# Reading a nanobody interface on a RICIN domain, mutation by mutation

The target, from a RICIN domain-containing protein of Actinoplanes: MQSGKVLDATNCGTANGTTVQQWQSLGNTCQQWRFTSVGANKWTITNVNAGKVLDAVNCGLALGTAVNLWQSLGNTCQQWAVIPAGNGRYELVVENSGMVLDDQDCGTANGTPARLWMWLNNTCQLWSIAS

The starting binder, a nanobody (VHH): EVQLQASGGGLVQPGGSLRLSCAASGIIPSDYNGSWYRQAPGKQREVVATITSKGIIYYQDSVEGRFTISRDMAKNTVYLQMNSLKPEDTAVYFCNALAYLFPPLRYWGQGTQVTVSS

Predicted starting complex, target first:
């Protein structure tokens, strides 16, 4: 991640529709994510605090589709491919559209939205995954 | 070994057309996203168009309506039809394939030069 910030469930929300953003690391479960395999490079990504999965809002296919937390539905809008990019960084590609998880406009501020976009070949779309 | 072979570049006048081809070997077509990127002198490489393994298509705003990305699954080839070319489209064009499986990697082809000038 370019900013040194982490993927964060906004205000530690637990409801369906809770938005996802980048925020400074706080060391809490609202910023911790569990990757669970559902087959050949298909993963659900679960927020540890909420127990809900990273989801493409309304299974959107448009550039700029928002990403939120939602109860697991078992669909491709909640399944992600993990693509190594070197140095412990990864692209996260949602299966329904093939778009990547993107830090909107390469923002560095707390609260910058996470969204779906075409892969731009930059670090704003690369995510460090630590165990 | 996976290889991408980009071709079809050239010199064309403004308003002209070119068709770029990116032939892939060793990649299962249903398992990869095909993309075209371009890099103009002094600029960073930028995405132009993507066609996903599921056939979903995305374009950069500046080319939408003028460029068409397509795929021939039998030939493992991704095409970029470029119409109404402008001097701003002058760049080296690169194809990219994202393979999802075994190993999941992005592969780059060699560049093909597109020059639009009068």
């Amino acid at each position: 991640m370019q900013s040194g910030k982490v993927l964060d469930a906004t205000n530690c929300g637990t409801a369906n529709g809770t938005t996802v953003q980048q925020w400074q690391s706080l060391g809490n479960t609202c910023q911790q994510w569990r990757f669970t395999s559902v087959g050949a490079n298909k993963w659900t990504i679960t927020n540890v605090n909420a127990g809900k999965v990273l989801d493409a809002v309304n299974c959107g296919l448009a550039l700029g589709t928002a990403v939120n937390l939602w109860q697991s539905l078992g669909n491709t809008c909640q399944q992600w491919a993990v693509i190594p990019a070197g140095n412990g960084r990864y692209e996260l590609v949602v299966e329904n559209s093939g778009m990547v998880l993107d830090d909107q406009d390469c923002g560095t501020a707390n609260g910058t939205p996470a969204r779906l976009w075409m892969w731009l070949n930059n670090t704003c779309q690369l995510w460090s995954i630590a165990s | 070994e996976v290889q991408l072979q980009a071709s079809g570049g050239g010199l064309v006048q403004p308003g002209g057309s070119l068709r770029l081809s990116c032939a892939a070997s060793g990649i299962i077509p249903s398992d990869y996203n095909g993309s075209w990127y371009r890099q103009a002198p002094g600029k960073q490489r930028e995405v132009v168009a993507t066609i996903t393994s599921k056939g979903i298509i995305y374009y950069q705003d500046s080319v939408e309506g003028r460029f068409t990305i397509s795929r021939d699954m039998a030939k493992n080839t991704v095409y970029l039809q470029m119409n109404s070319l402008k001097p701003e489209d002058t760049a080296v064009y690169f194809c990219n394939a994202l393979a999802y499986l075994f190993p999941p990697l992005r592969y780059w082809g060699q560049g093909t030069q597109v020059t639009v000038s009068s």

Residues are numbered sequentially along each chain, not by an antibody scheme. All structures and outcomes here are computed, and none is measured by experiment.

## The site

The nanobody starts out against a partly hydrophobic surface of strands and loops. Its framework residues Y37 and W108 rest on target W119, with Y37 also hydrogen bonding to that residue's backbone, and binder V47 lies against target M118. The binder's CDR2 covers the region around target L61, L63, S97 and M99, while CDR3 reaches target A81, I83, P84, E91 and W119.

## The CDR3 and CDR2 contacts

The predicted result of P104->I is a loss of binding. Binder P104 lies against target I83 and P84, and the mutant cannot be placed reliably on the target. Isoleucine is also hydrophobic, so the cost may come from its branched shape or from releasing the backbone restraint of proline.

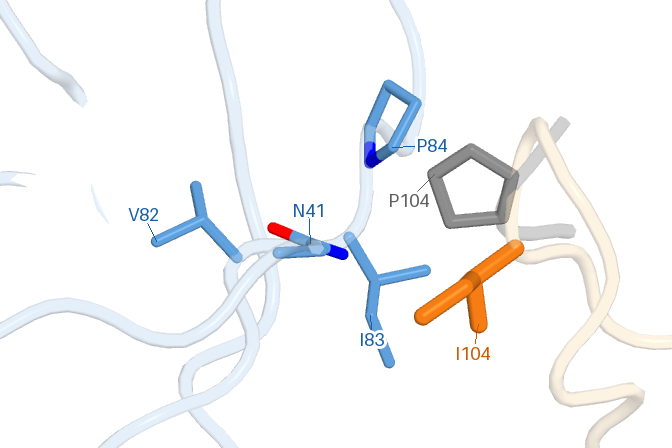
Close-up of P104->I near target N41, I83 and P84, with the old side chain gray, the new one orange and target residues blue. Only one of the repeated predictions is pictured each time, with dashes for its possible hydrogen bonds; the text counts only contacts that most of the models share.

Y58->R is expected to weaken the complex. Binder Y58 hydrogen bonds to the backbone of target L61 and S97 and nestles against L63, M99 and M118. Arginine has no dependable modelled position, and its charge is probably ill suited to these nonpolar neighbours.

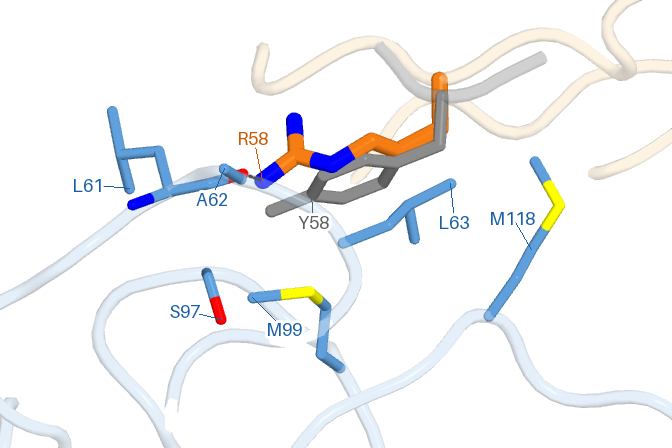
Y58->R among target L61, L63, S97, M99 and M118.

Against the best design so far, Y58->I/Y59->M/L105->R/R106->K computes as strongly negative for binding. Binder Y59 and L105 only graze the target, but isoleucine cannot make the side-chain hydrogen bonds of Y58, and R106 normally forms a salt bridge with target E91 and leans on W119. The mutant's pose is uncertain, and the blame cannot be divided here.

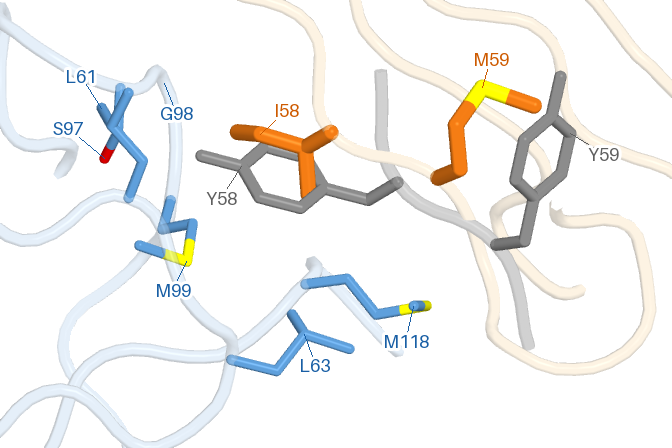
Y58->I/Y59->M beside target L61, L63, S97, M99 and M118.

In the A99->P mutant, the predicted interaction is weakened. Binder A99 has no steady contact with the target, so the contacts do not explain the loss or the unsettled pose. Proline may distort the CDR3 backbone.

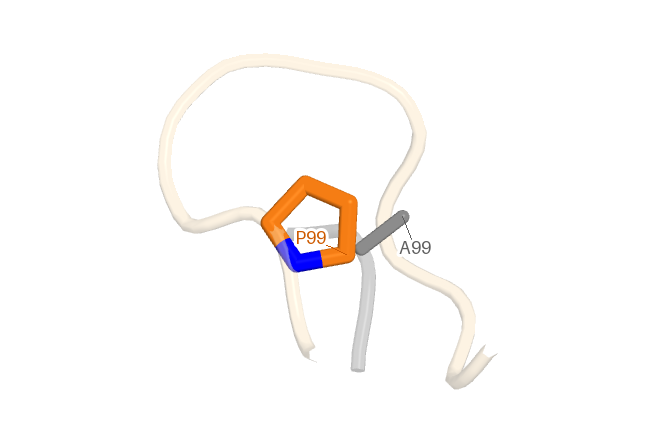
A99->P, with no target residue close enough to be drawn.

The binder is changed by I56->A, and the model predicts impaired binding. Binder I56 rests on target S97. The mutant has no clear binding position, perhaps because a lone methyl group covers too little of this surface.

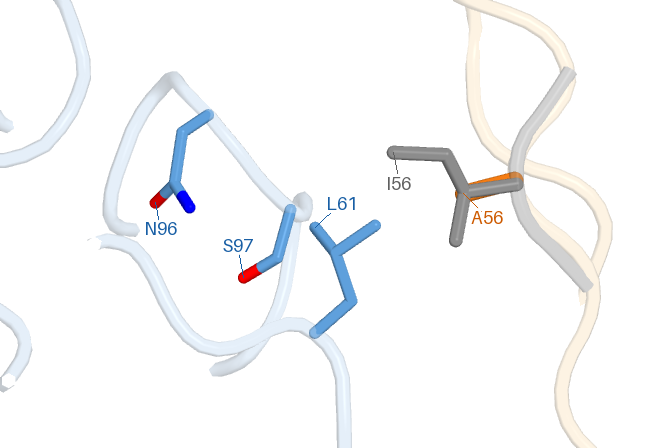
I56->A near target L61, N96 and S97, with the mutant laid onto the earlier design's pose.

The outcome of Y59->R/L98->F/Y100->F/P104->Y is a large predicted loss of binding. Binder L98 and P104 both sit against target I83, and binder Y100 against target A81. Putting aromatic rings at both 98 and 104 could crowd I83, though no trustworthy pose shows this and the other mutations may contribute.

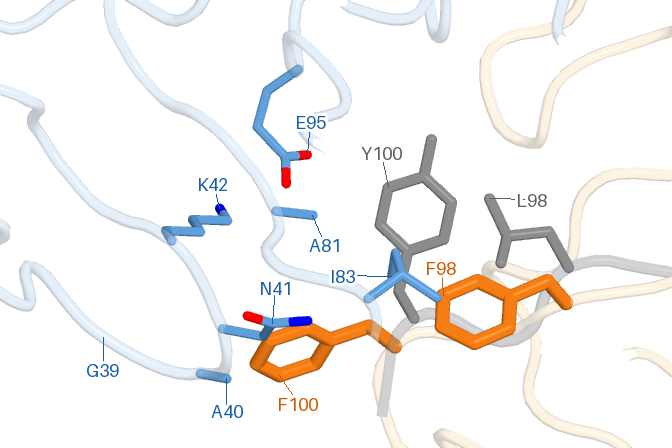
Y100->F/L98->F near target N41, A81, I83 and E95, with the mutant laid onto the earlier design's pose.

The computed verdict on Y100->Q/P104->L is a large loss. The binder gives up the aromatic ring on target A81 and the proline on target I83 and P84, and no convincing complex emerges. This echoes P104->I, but the two mutations are not separated.

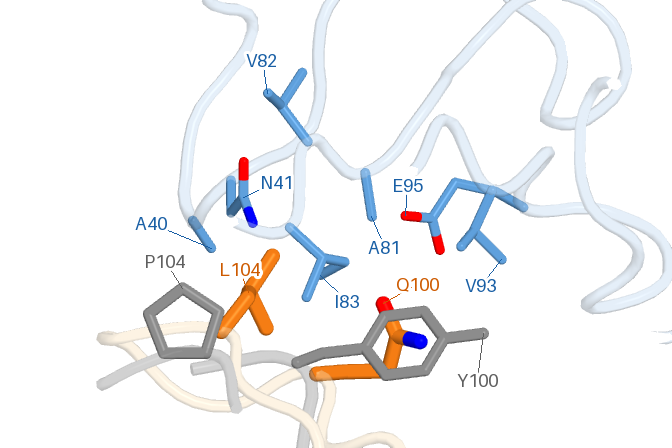
P104->L/Y100->Q near target N41, A81, I83 and V93.

## Around binder R106 and Y58

Y58->R/R106->S is expected to weaken the complex greatly, leaving its geometry unresolved. Serine is too short and lacks the charge to replace the salt bridge from binder R106 to target E91. The loss exceeds that of Y58->R alone, which suggests an added cost at position 106.

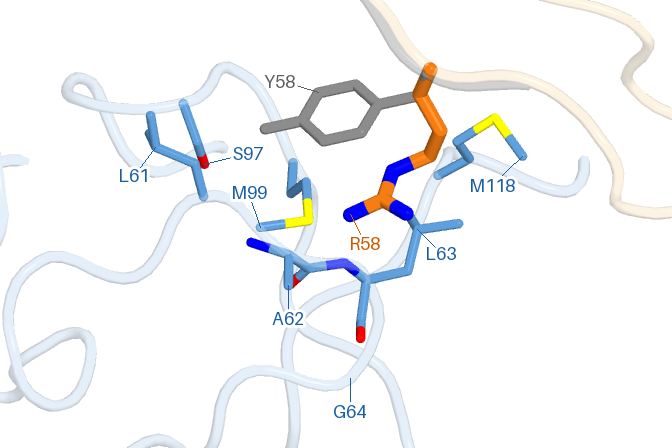
Y58->R near target L61, L63, M99 and M118, with the mutant laid onto the earlier design's pose.

Compared with the best design so far, N33->H/R106->K is computed to be much worse for binding. Binder N33, in CDR1, only brushes target G98, whereas R106 engages both E91 and W119. That makes position 106 the likelier cause, although the mutant gives no reliable pose to inspect.

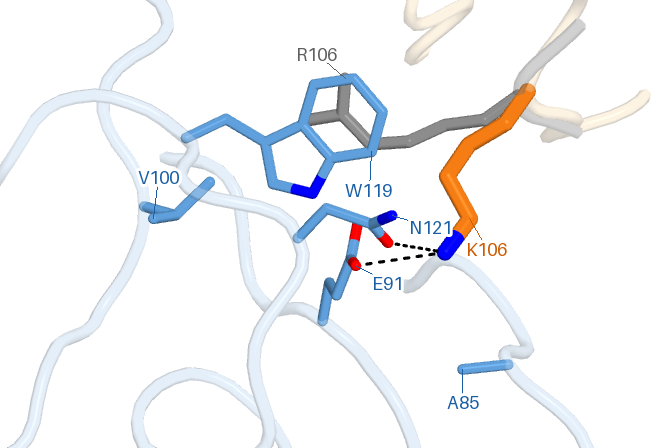
R106->K near target E91, V100 and W119.

With R106->K alone, the modelled interaction is greatly weakened, and the binder finds no definite position. This mutation is enough to account for the large losses of the combinations containing it. Lysine keeps the positive charge, so charge is evidently insufficient. The flat guanidinium group of arginine can offer several hydrogen bonds to target E91 while lying against W119, a double role that lysine probably cannot fill.

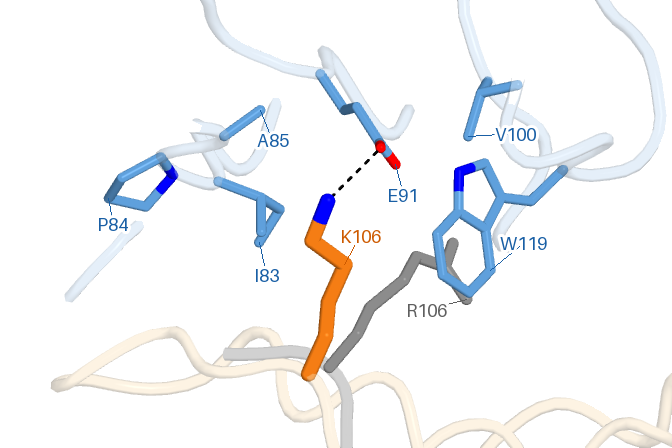
R106->K with target I83, E91, V100 and W119.

The binder next receives T52->I/Y58->R, and predicted binding is impaired. Binder T52 lightly touches target S97 and G98, and the mutant's placement is doubtful. Since Y58->R loses by itself, little can be said about the isoleucine except that it brings no rescue.

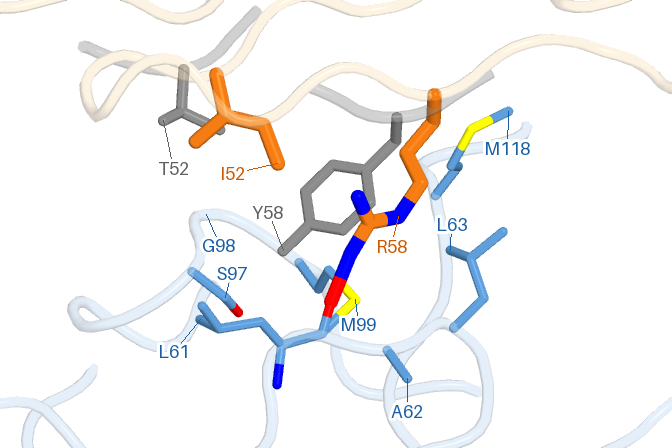
Y58->R/T52->I near target L61, L63, S97, G98 and M118.

The outcome of L98->I/R106->Y is a large computed loss, without a credible pose. Isoleucine reshapes the binder side chain that meets target I83. Tyrosine could in principle stack on target W119 but cannot form a salt bridge with E91, consistent with a need for arginine at 106.

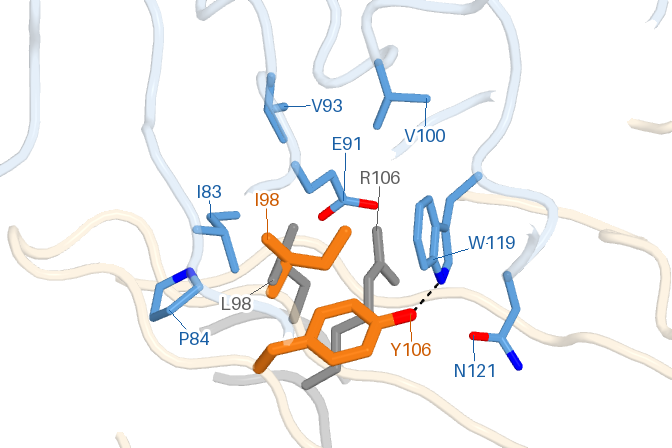
R106->Y/L98->I near target I83, E91, V93 and W119.

## The CDR3 loop

The prediction for P104->N is a loss of binding. The proline ring against target I83 and P84 gives way to a polar amide, and the complex becomes ill defined. As hydrophobic isoleucine also loses here, shape or loop conformation seems to matter more than polarity. The starting sequence remains the best design so far.

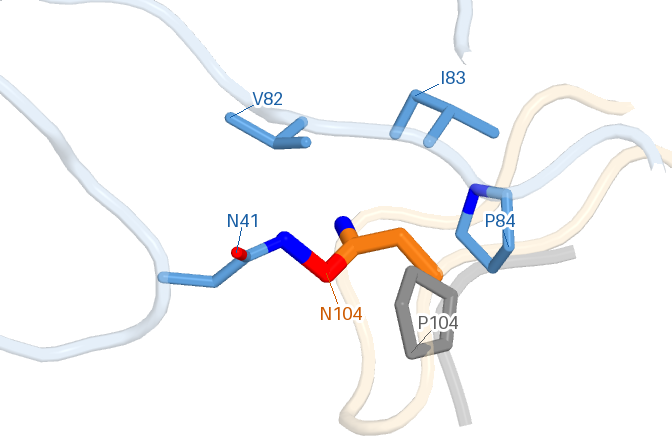
P104->N beside target N41, I83 and P84.

L101->S/L105->R is expected to strengthen the complex, and both mutations are carried forward. Binder L101 grazes target N41, and S101 grazes A40 and N41. Position 105 just touches target I83 before and after. Such faint contacts do not explain the gain, though polar side chains may suit these peripheral positions better than leucines.

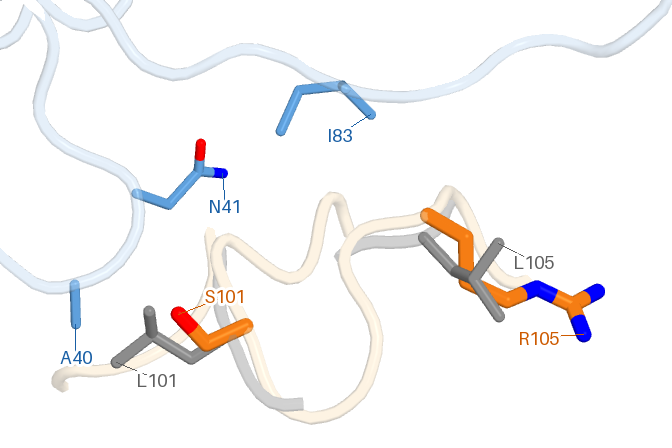
L101->S/L105->R near target A40, N41 and I83.

## CDR2 and the neighbouring target loops

Against the new best design so far, S53->R/I56->V/Y58->Q/Y100->L computes as positive for binding, and the whole set is kept. Binder S53 has no steady contact, whereas R53 forms a salt bridge with target E95, despite approaching the like-charged K42. Binder V56 rests on target L61, where I56 rests on S97. Binder Q58 keeps the hydrogen bond to the target L61 backbone and the contacts with L63 and M118, but loses those with S97 and M99. Its amide can donate a hydrogen bond without bringing the charge of arginine.

Binder L100 retains a backbone hydrogen bond to target N41, present in the preceding design, while giving up the tyrosine's contacts with A81 and V93. Elsewhere, binder T50 gains contact with target M118 and binder P104 with target N41, while binder K54 loses a hydrogen bond to the target E95 backbone. The new salt bridge is a plausible contributor, but no mutation can be credited individually.

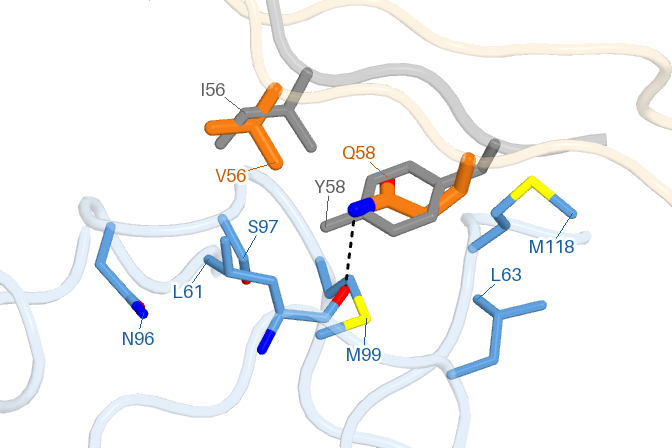
Y58->Q/I56->V among target L61, L63, S97, M99 and M118.

In the V56->L mutant, the predicted interaction is weakened, so valine stays. Binder V56 sits snugly on target L61, while the larger leucine only skims L61, N96 and S97. Together with the loss for alanine, this suggests a preference for a side chain branched close to the backbone, as in valine and isoleucine.

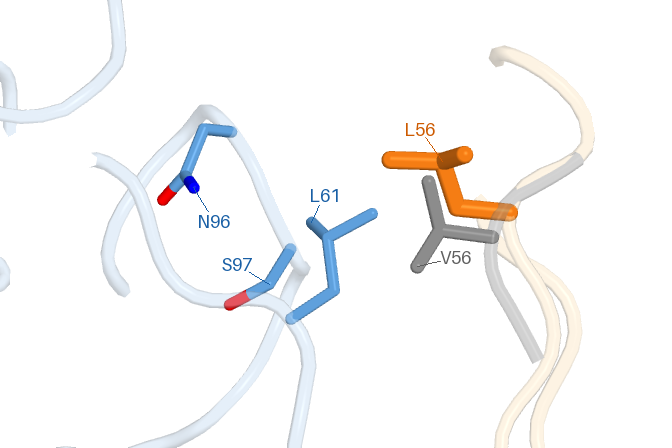
V56->L near target L61, N96 and S97.

The binder is changed by T52->S, and predicted binding is enhanced, making this the best design so far. Both side chains only brush target S97 and G98, and the differences appear elsewhere. Binder K54 now lies against target T76 and E95 and forms a salt bridge with E95, while binder R106 packs less closely on target E91 but keeps its salt bridge. Removing a methyl group may let CDR2 settle so that K54 reaches its partner.

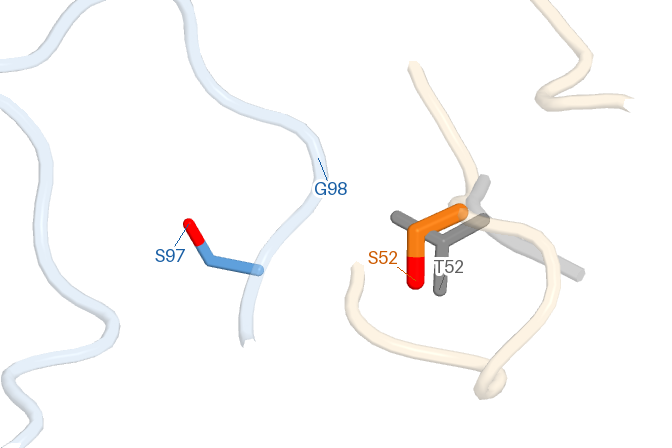
T52->S beside target S97 and G98.

## The tip of CDR3

The outcome of F102->P/P104->G is no real change in predicted binding, and the pair is not adopted. Binder F102 has no steady contact, but P102 rests on target A40 and N41. Binder G104 keeps only a light touch on target N41, I83 and P84, giving up the firmer contact of proline with the last two, while binder R106 regains its packing on target E91. These changes may offset one another, so proline at 104 is not indispensable in every setting.

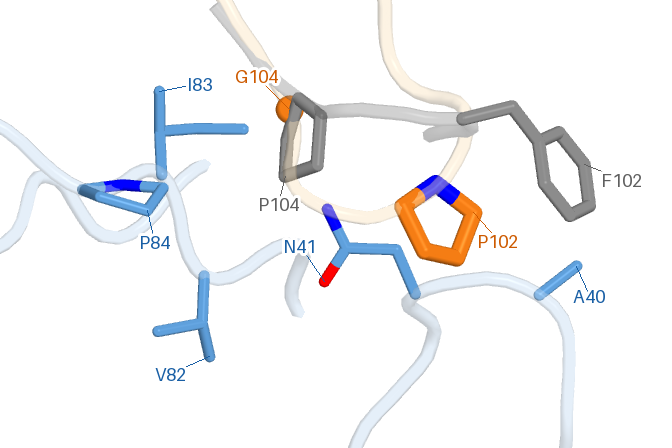
P104->G/F102->P near target A40, N41, I83 and P84.

## What the target wants from a binder

The best design overall carries T52->S/S53->R/I56->V/Y58->Q/Y100->L/L101->S/L105->R. It is predicted to bind far better than the starting nanobody, with moderate confidence in the modelled interface.

Its sequence: EVQLQASGGGLVQPGGSLRLSCAASGIIPSDYNGSWYRQAPGKQREVVATISRKGVIQYQDSVEGRFTISRDMAKNTVYLQMNSLKPEDTAVYFCNALALSFPPRRYWGQGTQVTVSS

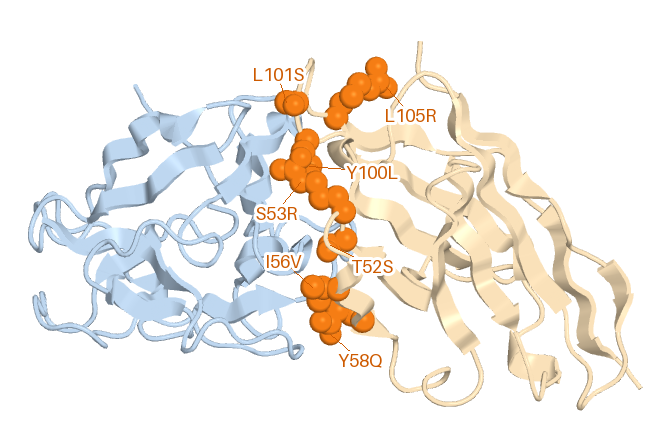
The whole final complex, with the target pale blue, the binder pale orange and the side chains that differ from the start as orange spheres.

The predictions most clearly favor arginine at binder 106, spanning target E91 and W119. Binder Y37 and W108 also cover W119, and binder V47 and T50 meet target M118, although these four positions are untested. Target I83 and P84 appear best served by proline at binder 104, with L98 alongside on target I83 and V93. Binder 100 bonds to target N41 through its backbone and need not be aromatic.

In CDR2, the predictions favor positive side chains at 53 and 54 facing target E95, a small serine at 52, and valine or isoleucine at 56. Position 58 suits an uncharged hydrogen-bond donor, tyrosine or glutamine, that reaches the target L61 backbone while lying against L63, M99 and M118. At the edge of CDR3, the polar pair S101 and R105 is preferred to two leucines.

The models argue against replacing binder R106, even with lysine. They also disfavor arginine at 58, alanine or leucine at 56, proline at 99, and isoleucine or asparagine at 104.